# Substitutions in a nanobody against a plasmid stabilization system protein

The target was a plasmid stabilization system protein, or possibly one domain of it.

Target sequence: MIKYQIVADPRVANDLKEARDFLTSRRKGYGSKFLKEYKALLKTLQSNPEFQLRYKNIHCLPLKTFRYMVHFTVDIPNKTVHIYAVLSTHQNPNKHWL

Starting nanobody, numbered sequentially rather than by an antibody scheme: QVQLAETGGGLVQPGGARTLSCAASESNVRLFRMGWYRQAPGKPRELVAEINIYGSTKYGDSLKGRFTISRDNAANTVNLQMNNLAPEDTALYYCNALGIKDPPREDYWGQGTQVTVSS

A model of the two together, with the target as the first chain:
Amino acid sequence: MIKYQIVADPRVANDLKEARDFLTSRRKGYGSKFLKEYKALLKTLQSNPEFQLRYKNIHCLPLKTFRYMVHFTVDIPNKTVHIYAVLSTHQNPNKHWL
Amino acid sequence: QVQLAETGGGLVQPGGARTLSCAASESNVRLFRMGWYRQAPGKPRELVAEINIYGSTKYGDSLKGRFTISRDNAANTVNLQMNNLAPEDTALYYCNALGIKDPPREDYWGQGTQVTVSS
Repeated sequence: MIKYQIVADPRVANDLKEARDFLTSRRKGYGSKFLKEYKALLKTLQSNPEFQLRYKNIHCLPLKTFRYMVHFTVDIPNKTVHIYAVLSTHQNPNKHWL
Repeated sequence: QVQLAETGGGLVQPGGARTLSCAASESNVRLFRMGWYRQAPGKPRELVAEINIYGSTKYGDSLKGRFTISRDNAANTVNLQMNNLAPEDTALYYCNALGIKDPPREDYWGQGTQVTVSS
């Protein structure tokens, strides 16, 4: 099984911190659940390169529970997934969240 | 290679309102996380408002409620509506565009527009 390397843009650290802090403020445990879902998505991208081939021209995937999109590209020759952004898709942050 | 131009600055009376506009050239504003930042003399630059490519907004801690960011895709602008202005809002206001495409993620900045609230 070929395992891809994950490389994240330095600004992704801020994206993750902001999401974690926001979600923690909404409900106890949401920040850590968000990070677990993010890490699970990364493991999928790392160990299943044919997922990327099936979704040609797709550069983002949503998290399961939370309204966030993970933006990435796949460098097949170098076996590397580049994470560029983790962005909220929630346009009404004051409503019930989920 | 994005060029940003701010307009709408100037002198305003306390309690007044003003709309700043940021026009982009060479690219569409919908493809960027767009933001407004400000810097008063002797202070660090601080976040005023951001709007990401999905329309999700974020505001500086003390500014929420008085300021509203919006994107106008038809005009290719990002606007900052400022209400109930006070002397502490006096600053140079900068437009920022942050790309989310391939590495490196690049910032683009305008030259700024001065907003001065008379005391």

All structures and changes in binding described here were predicted by computation, and none was observed experimentally.

## 1. R33Y/E106K

In the nanobody's CDR1, R33 sat near the like-charged target R11, while E106 in CDR3 made no steady contact. Predicted binding was greatly improved, and this mutant became the baseline. Y33 packed against target L87, and its neighbor F32 settled onto target H71, Y84 and A85. K106 stayed clear of the target. Trading a repulsive charge for hydrophobic contact probably helped, although the two substitutions were not tested separately.

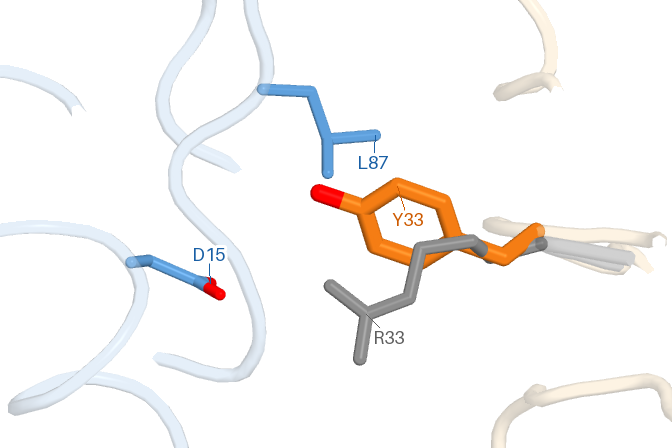
R33Y near target D15 and L87, with the old side chain in gray, the new one in orange and target residues in blue. Here and below, any dashes link polar atoms that lie close in one sampled model; the discussion ignores those that don't recur across predictions.

## 2. Y33T/K58N

Y33 rested on target L87, and K58 in CDR2 formed a salt bridge with target E18. The pair was computed to be unfavorable. T33 had no steady contact, N58 only grazed E18, and F32 lost its packing on target H71, Y84 and A85. Nanobody K101 gained a backbone hydrogen bond to Y84, but E50 now lay near the like-charged E18. Both lost packing and poorer charge balance may have contributed.

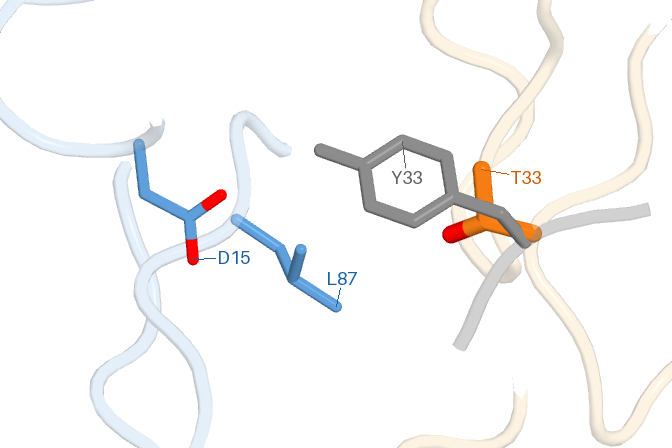
Y33T with target D15 and L87.

## 3. L98D/I100Y

In CDR3, L98 packed against target R11 and I100 against target Y84. Predicted binding was sharply reduced. The mutant could not be placed reliably, so its contacts offered no explanation. Aspartate might seem a natural partner for arginine, but it cannot replace leucine's nonpolar surface and is costly to bury.

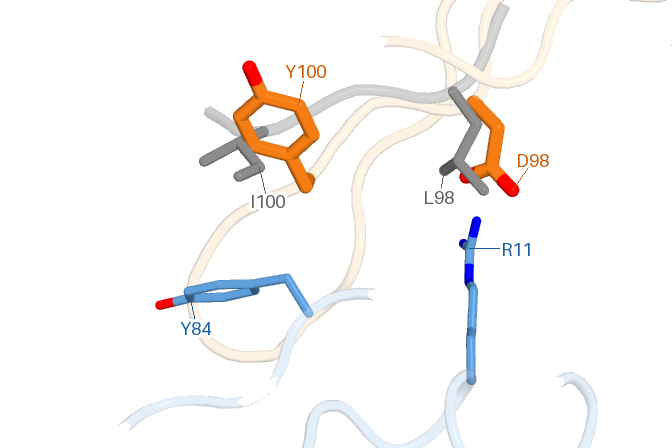
L98D/I100Y overlaid on the baseline pose, with target R11 and Y84.

## 4. D102E/D107R

Of these CDR3 aspartates, D102 had no steady partner and D107 formed a salt bridge with target R11. The substitutions were computed to be strongly unfavorable. Neither new side chain engaged the target, and F32 came off target H71, Y84 and A85, although nanobody R105 gained a hydrogen bond to the R11 backbone. Reversing the charge opposite R11 was the likelier cause.

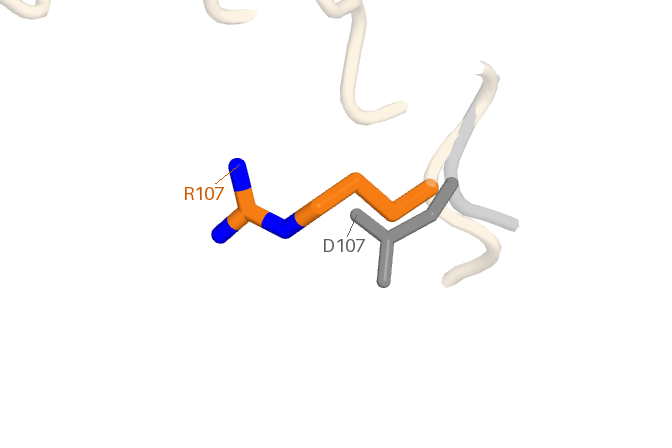
D107R, with the baseline nanobody overlaid on the mutant pose.

## 5. R30I/I51L/I53G

R30 in CDR1 brushed target H71. In CDR2, I51 made no steady contact and I53 lightly touched target L87. Predicted binding was greatly reduced, and no dependable pose emerged. The loss of such faint contacts hardly explained this, though glycine at 53 may have loosened the loop carrying nanobody N52 and Y54.

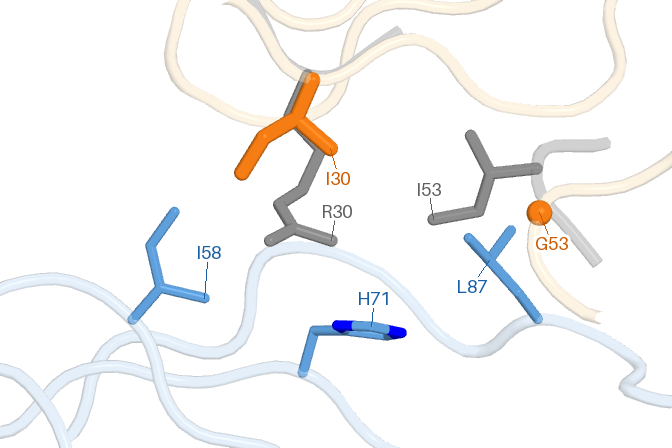
R30I and I53G with target I58, H71 and L87.

## 6. F32V/Y33F

F32 lay across target H71, Y84, A85 and L87, with Y33 also on L87. This mutant was computed to be highly unfavorable. F33 preserved the L87 contact, but V32 touched only L87. Valine was probably too short to cover the strand at Y84 and A85, although the missing tyrosine hydroxyl could also have mattered.

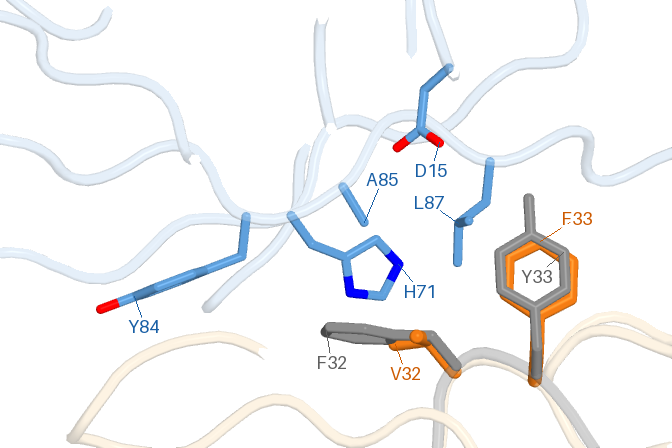
F32V/Y33F with target D15, H71, Y84, A85 and L87.

## 7. R30I/F32L/I100Y

R30 skimmed target H71, F32 covered the patch formed by target H71, Y84, A85 and L87, and I100 packed on Y84. Predicted binding was improved, and the mutant replaced the baseline. I30 grazed Y84, L32 held Y84 and A85, and Y100 packed on Y84, while nanobody P103 lost its contact there. Leucine and an aromatic ring may have fitted better around Y84, but no single substitution could be credited. Since R30I and I100Y were tolerated here, suspicion for the earlier losses shifted toward L98D in mutant 3 and the CDR2 changes in mutant 5.

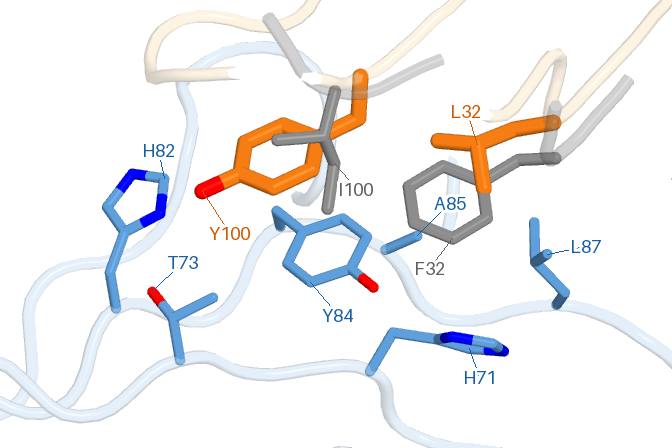
F32L and I100Y with target H71, T73, H82, Y84, A85 and L87.

## 8. Y54Q/Y100V/D107Q

Y54 in CDR2 packed against target M69, H71, L87 and T89 and hydrogen-bonded to H71. Y100 lay on target Y84, and D107 paired with target R11. Together the substitutions were computed to be very unfavorable, leaving no trustworthy pose. Both aromatic rings and a complementary charge had gone at once, so their individual costs could not be separated.

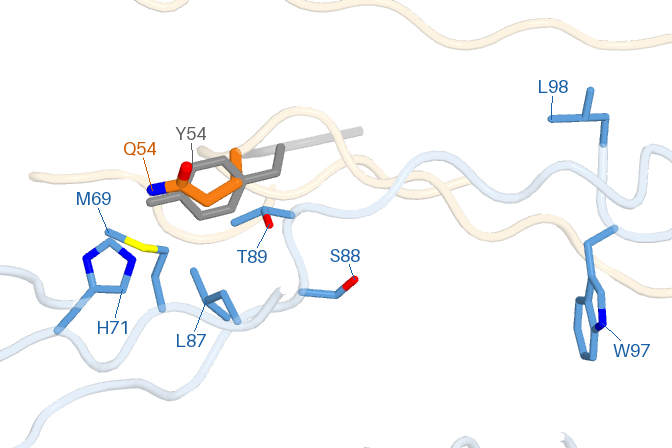
Y54Q with target M69, H71, L87, S88, T89, W97 and L98.

## 9. Y100S/D107R

Here the substitutions fell on Y100, against target Y84, and D107, the salt-bridge partner of target R11. Predicted binding was again much reduced, and the pose shifted. S100 still touched Y84, but R107 found no partner. Nanobody L32 left target A85, L98 left R11, and R105 lost its backbone hydrogen bond to target D9 while sitting near the like-charged R11. As in mutant 4, the site around R11 seemed to tolerate extra positive charge poorly.

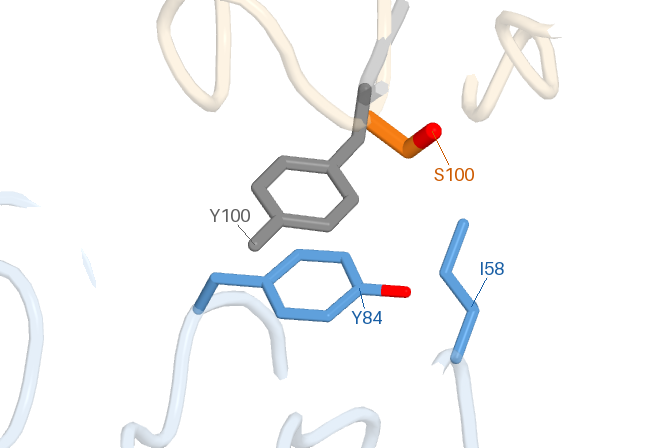
Y100S with target I58 and Y84, the baseline nanobody overlaid on the mutant pose.

## 10. Y33I/G55H/Y100P

Y33 contacted target L87, G55 in CDR2 just reached target Q91, and Y100 contacted target Y84. The combination was computed to be unfavorable. I33 and P100 kept their respective partners, whereas H55 made no steady contact. Nanobody L32 lost target A85, and R105 lay close to the positive target R11. Proline may have altered the path of CDR3 enough to disturb these neighbors.

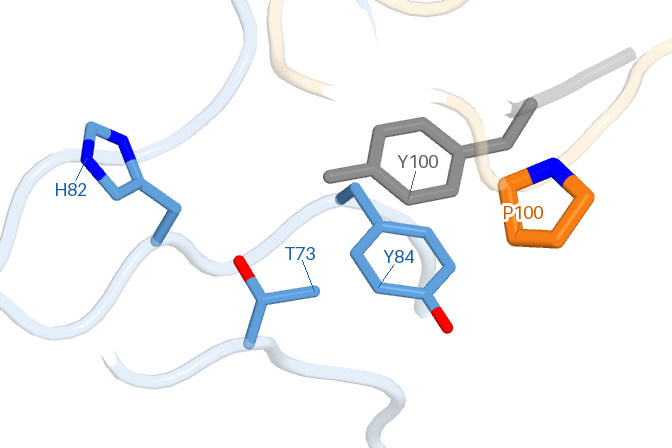
Y100P with target T73, H82 and Y84.

## 11. L32I/G55P/D107E

L32 packed on target Y84 and A85, G55 brushed target Q91, and D107 bridged to target R11. Predicted binding was markedly reduced. E107 preserved the salt bridge and Y100 gained a hydrogen bond to target H71, but R105 sat near the like-charged R11. I32 moved onto target L87, and P55 only skimmed target H90 and Q91. Isoleucine behaved like valine in mutant 6, suggesting that β-branched residues at 32 miss Y84 and A85. Proline could also have strained CDR2.

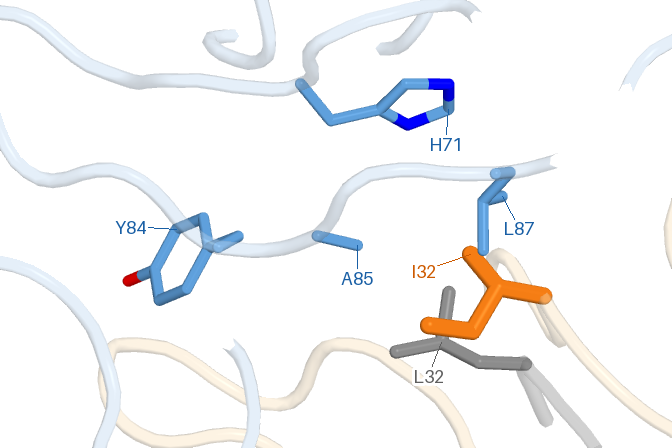
L32I with target H71, Y84, A85 and L87.

## 12. L32R/S56L

L32 covered target Y84 and A85, while S56 in CDR2 packed against target S88 and hydrogen-bonded to it. The mutant was computed to be strongly unfavorable and had no convincing pose. Arginine would bring charge onto a largely nonpolar patch, and leucine would put bulk in place of a hydrogen-bonding hydroxyl. Either could have been responsible.

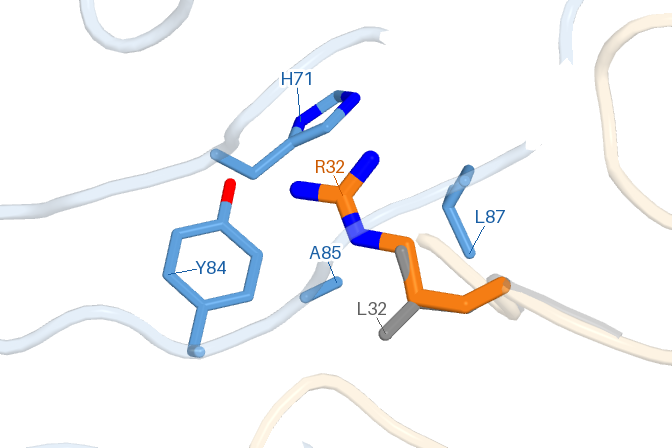
L32R overlaid on the baseline pose, with target H71, Y84, A85 and L87.

## 13. Y33I/I53V/G55H

Y33 and I53 both packed on target L87, and G55 lay at the edge of target Q91. Predicted binding was essentially unchanged, and the baseline was kept. I33 retained L87, V53 touched it only lightly, and H55 packed on Q91. Position 33 therefore did not seem to require a ring. Because mutant 10 shared Y33I/G55H, Y100P became the likeliest source of that loss.

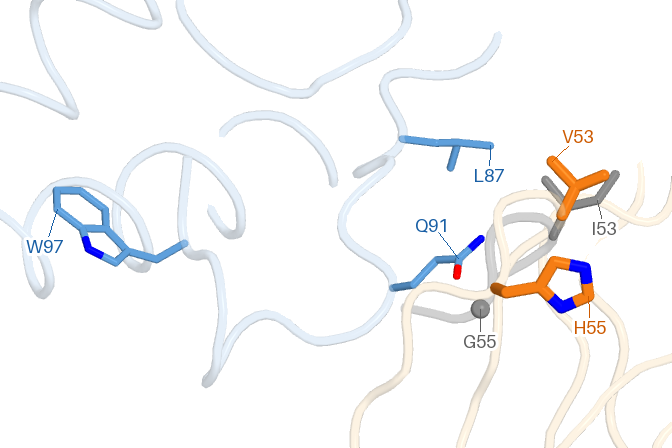
I53V and G55H with target L87, Q91 and W97.

## 14. N52I/Y54N/S56E

N52 hydrogen-bonded to the backbone of target S88, and S56 also bonded to S88. Between them, Y54 lay against target M69, H71, L87 and T89. Predicted binding was severely reduced, with no reliable placement of the nanobody. Replacing the central ring and both flanking polar residues probably dismantled the CDR2 contact.

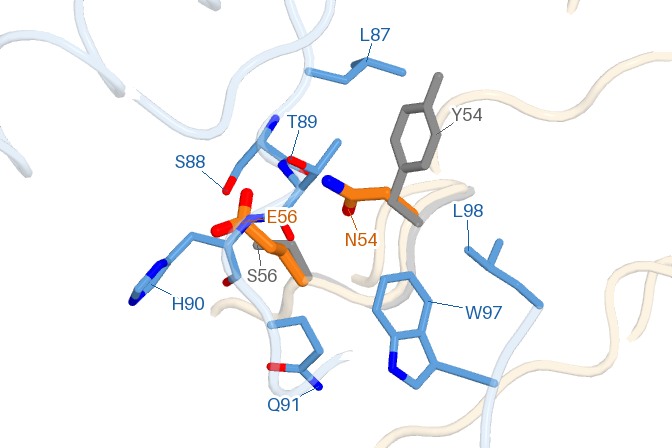
Y54N and S56E overlaid on the baseline pose, with target L87, S88, T89, H90, Q91, W97 and L98.

## 15. Y54M/P104H/D107Y

Y54 packed between target M69, H71, L87 and T89, P104 in CDR3 grazed target D9, and D107 paired with target R11. These changes were computed to be very unfavorable, and the pose was too uncertain to interpret. Methionine is hydrophobic but lacks tyrosine's flat face and hydroxyl. The missing charge at 107 or the lost rigidity of proline could equally have contributed.

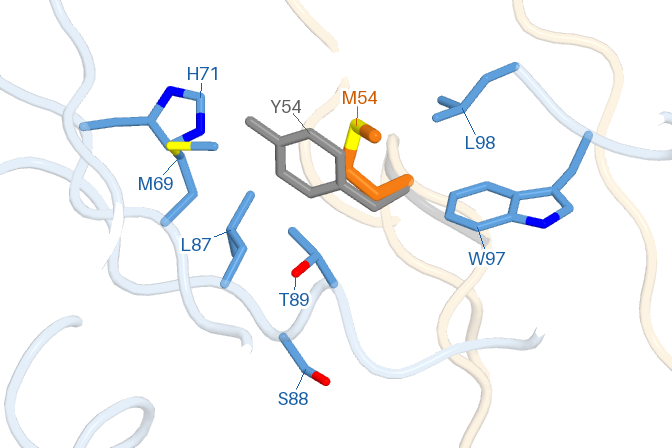
Y54M overlaid on the baseline pose, with target M69, H71, L87, S88, T89, W97 and L98.

## 16. G55L/R105T

G55 lightly contacted target Q91. R105 in CDR3 packed on target D9 and R11, formed a salt bridge with target D15, and hydrogen-bonded through its own backbone to D9 and also to the backbone of target Y84. Predicted binding was reduced and the pose moved. L55 had no steady contact, and T105 merely brushed target C60. Threonine lacks the reach and charge to sustain that network, which was the probable cause.

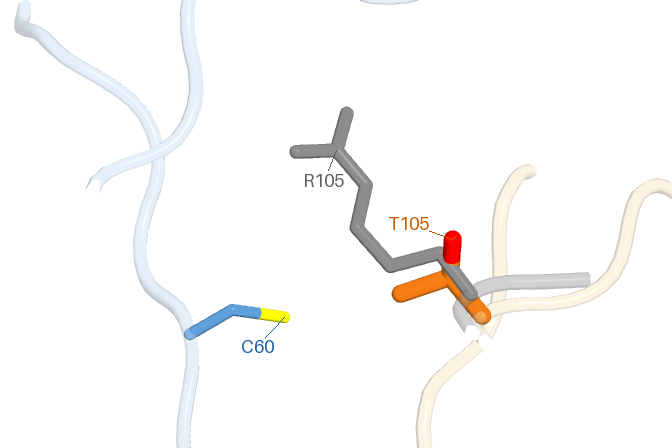
R105T with target C60, the baseline nanobody overlaid on the mutant pose.

## 17. E50L/Y54F/T57G

In CDR2, E50 sat near the like-charged target E18, Y54 hydrogen-bonded to target H71 amid its packing contacts, and T57 grazed target Q91. The mutant was computed to be highly unfavorable. L50 removed the charge conflict, F54 kept the packing, and backbone hydrogen bonds linked F54 to Q91 and G57 to target N92. The bond to H71 was gone, however. This suggested that the tyrosine hydroxyl mattered, though changes at 50 and 57 could have destabilized CDR2.

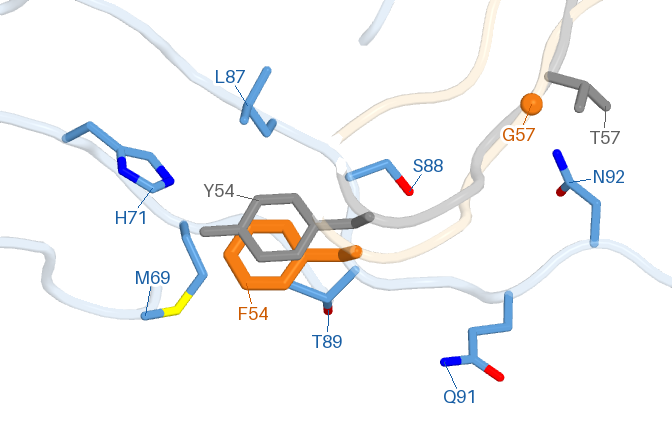
Y54F and T57G with target M69, H71, L87, S88, T89, Q91 and N92.

## 18. T57Q/Y100T

T57 made a glancing contact with target Q91, and Y100 packed on target Y84. Predicted binding was greatly reduced. In the shifted pose, Q57 had no steady partner and T100 still touched Y84, but nanobody L32 lost both Y84 and A85. As with serine and proline, a small residue at 100 may have left L32 poorly supported.

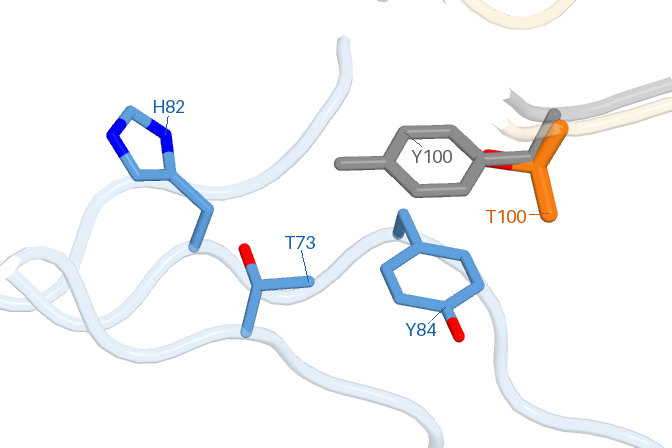
Y100T with target T73, H82 and Y84.

## What the predictions favor at this site

The best design was mutant 7, carrying R30I/F32L/R33Y/I100Y/E106K relative to the start. Its predicted binding was greatly improved over the starting nanobody, and its modelled interface was moderately confident.

Final sequence: QVQLAETGGGLVQPGGARTLSCAASESNVILLYMGWYRQAPGKPRELVAEINIYGSTKYGDSLKGRFTISRDNAANTVNLQMNNLAPEDTALYYCNALGYKDPPRKDYWGQGTQVTVSS

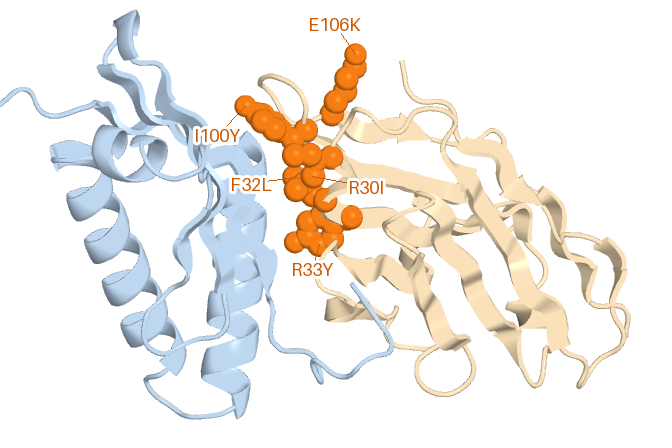
The final complex, with the target in pale blue, the nanobody in pale orange and side chains that differ from the start as orange spheres.

Most substitutions came in groups, so the preferences at single positions remained inferences. Along the target strand bearing Y84, A85 and L87, the predictions favored hydrophobic cover from the nanobody: leucine or phenylalanine at 32, tyrosine or isoleucine at 33, and a large residue such as tyrosine at 100. In CDR2 they favored keeping Y54 against target M69, H71, L87 and T89, with N52 and S56 hydrogen-bonding to target S88. The charged target helix was best matched by D107 and L98 at R11, R105 at D15, and K58 at E18.

The predictions disfavored positive charge facing target R11, β-branched or charged residues at nanobody position 32, aspartate at 98 and small residues at 100. They also argued against shortening R105, or giving up either the ring or the hydroxyl of Y54.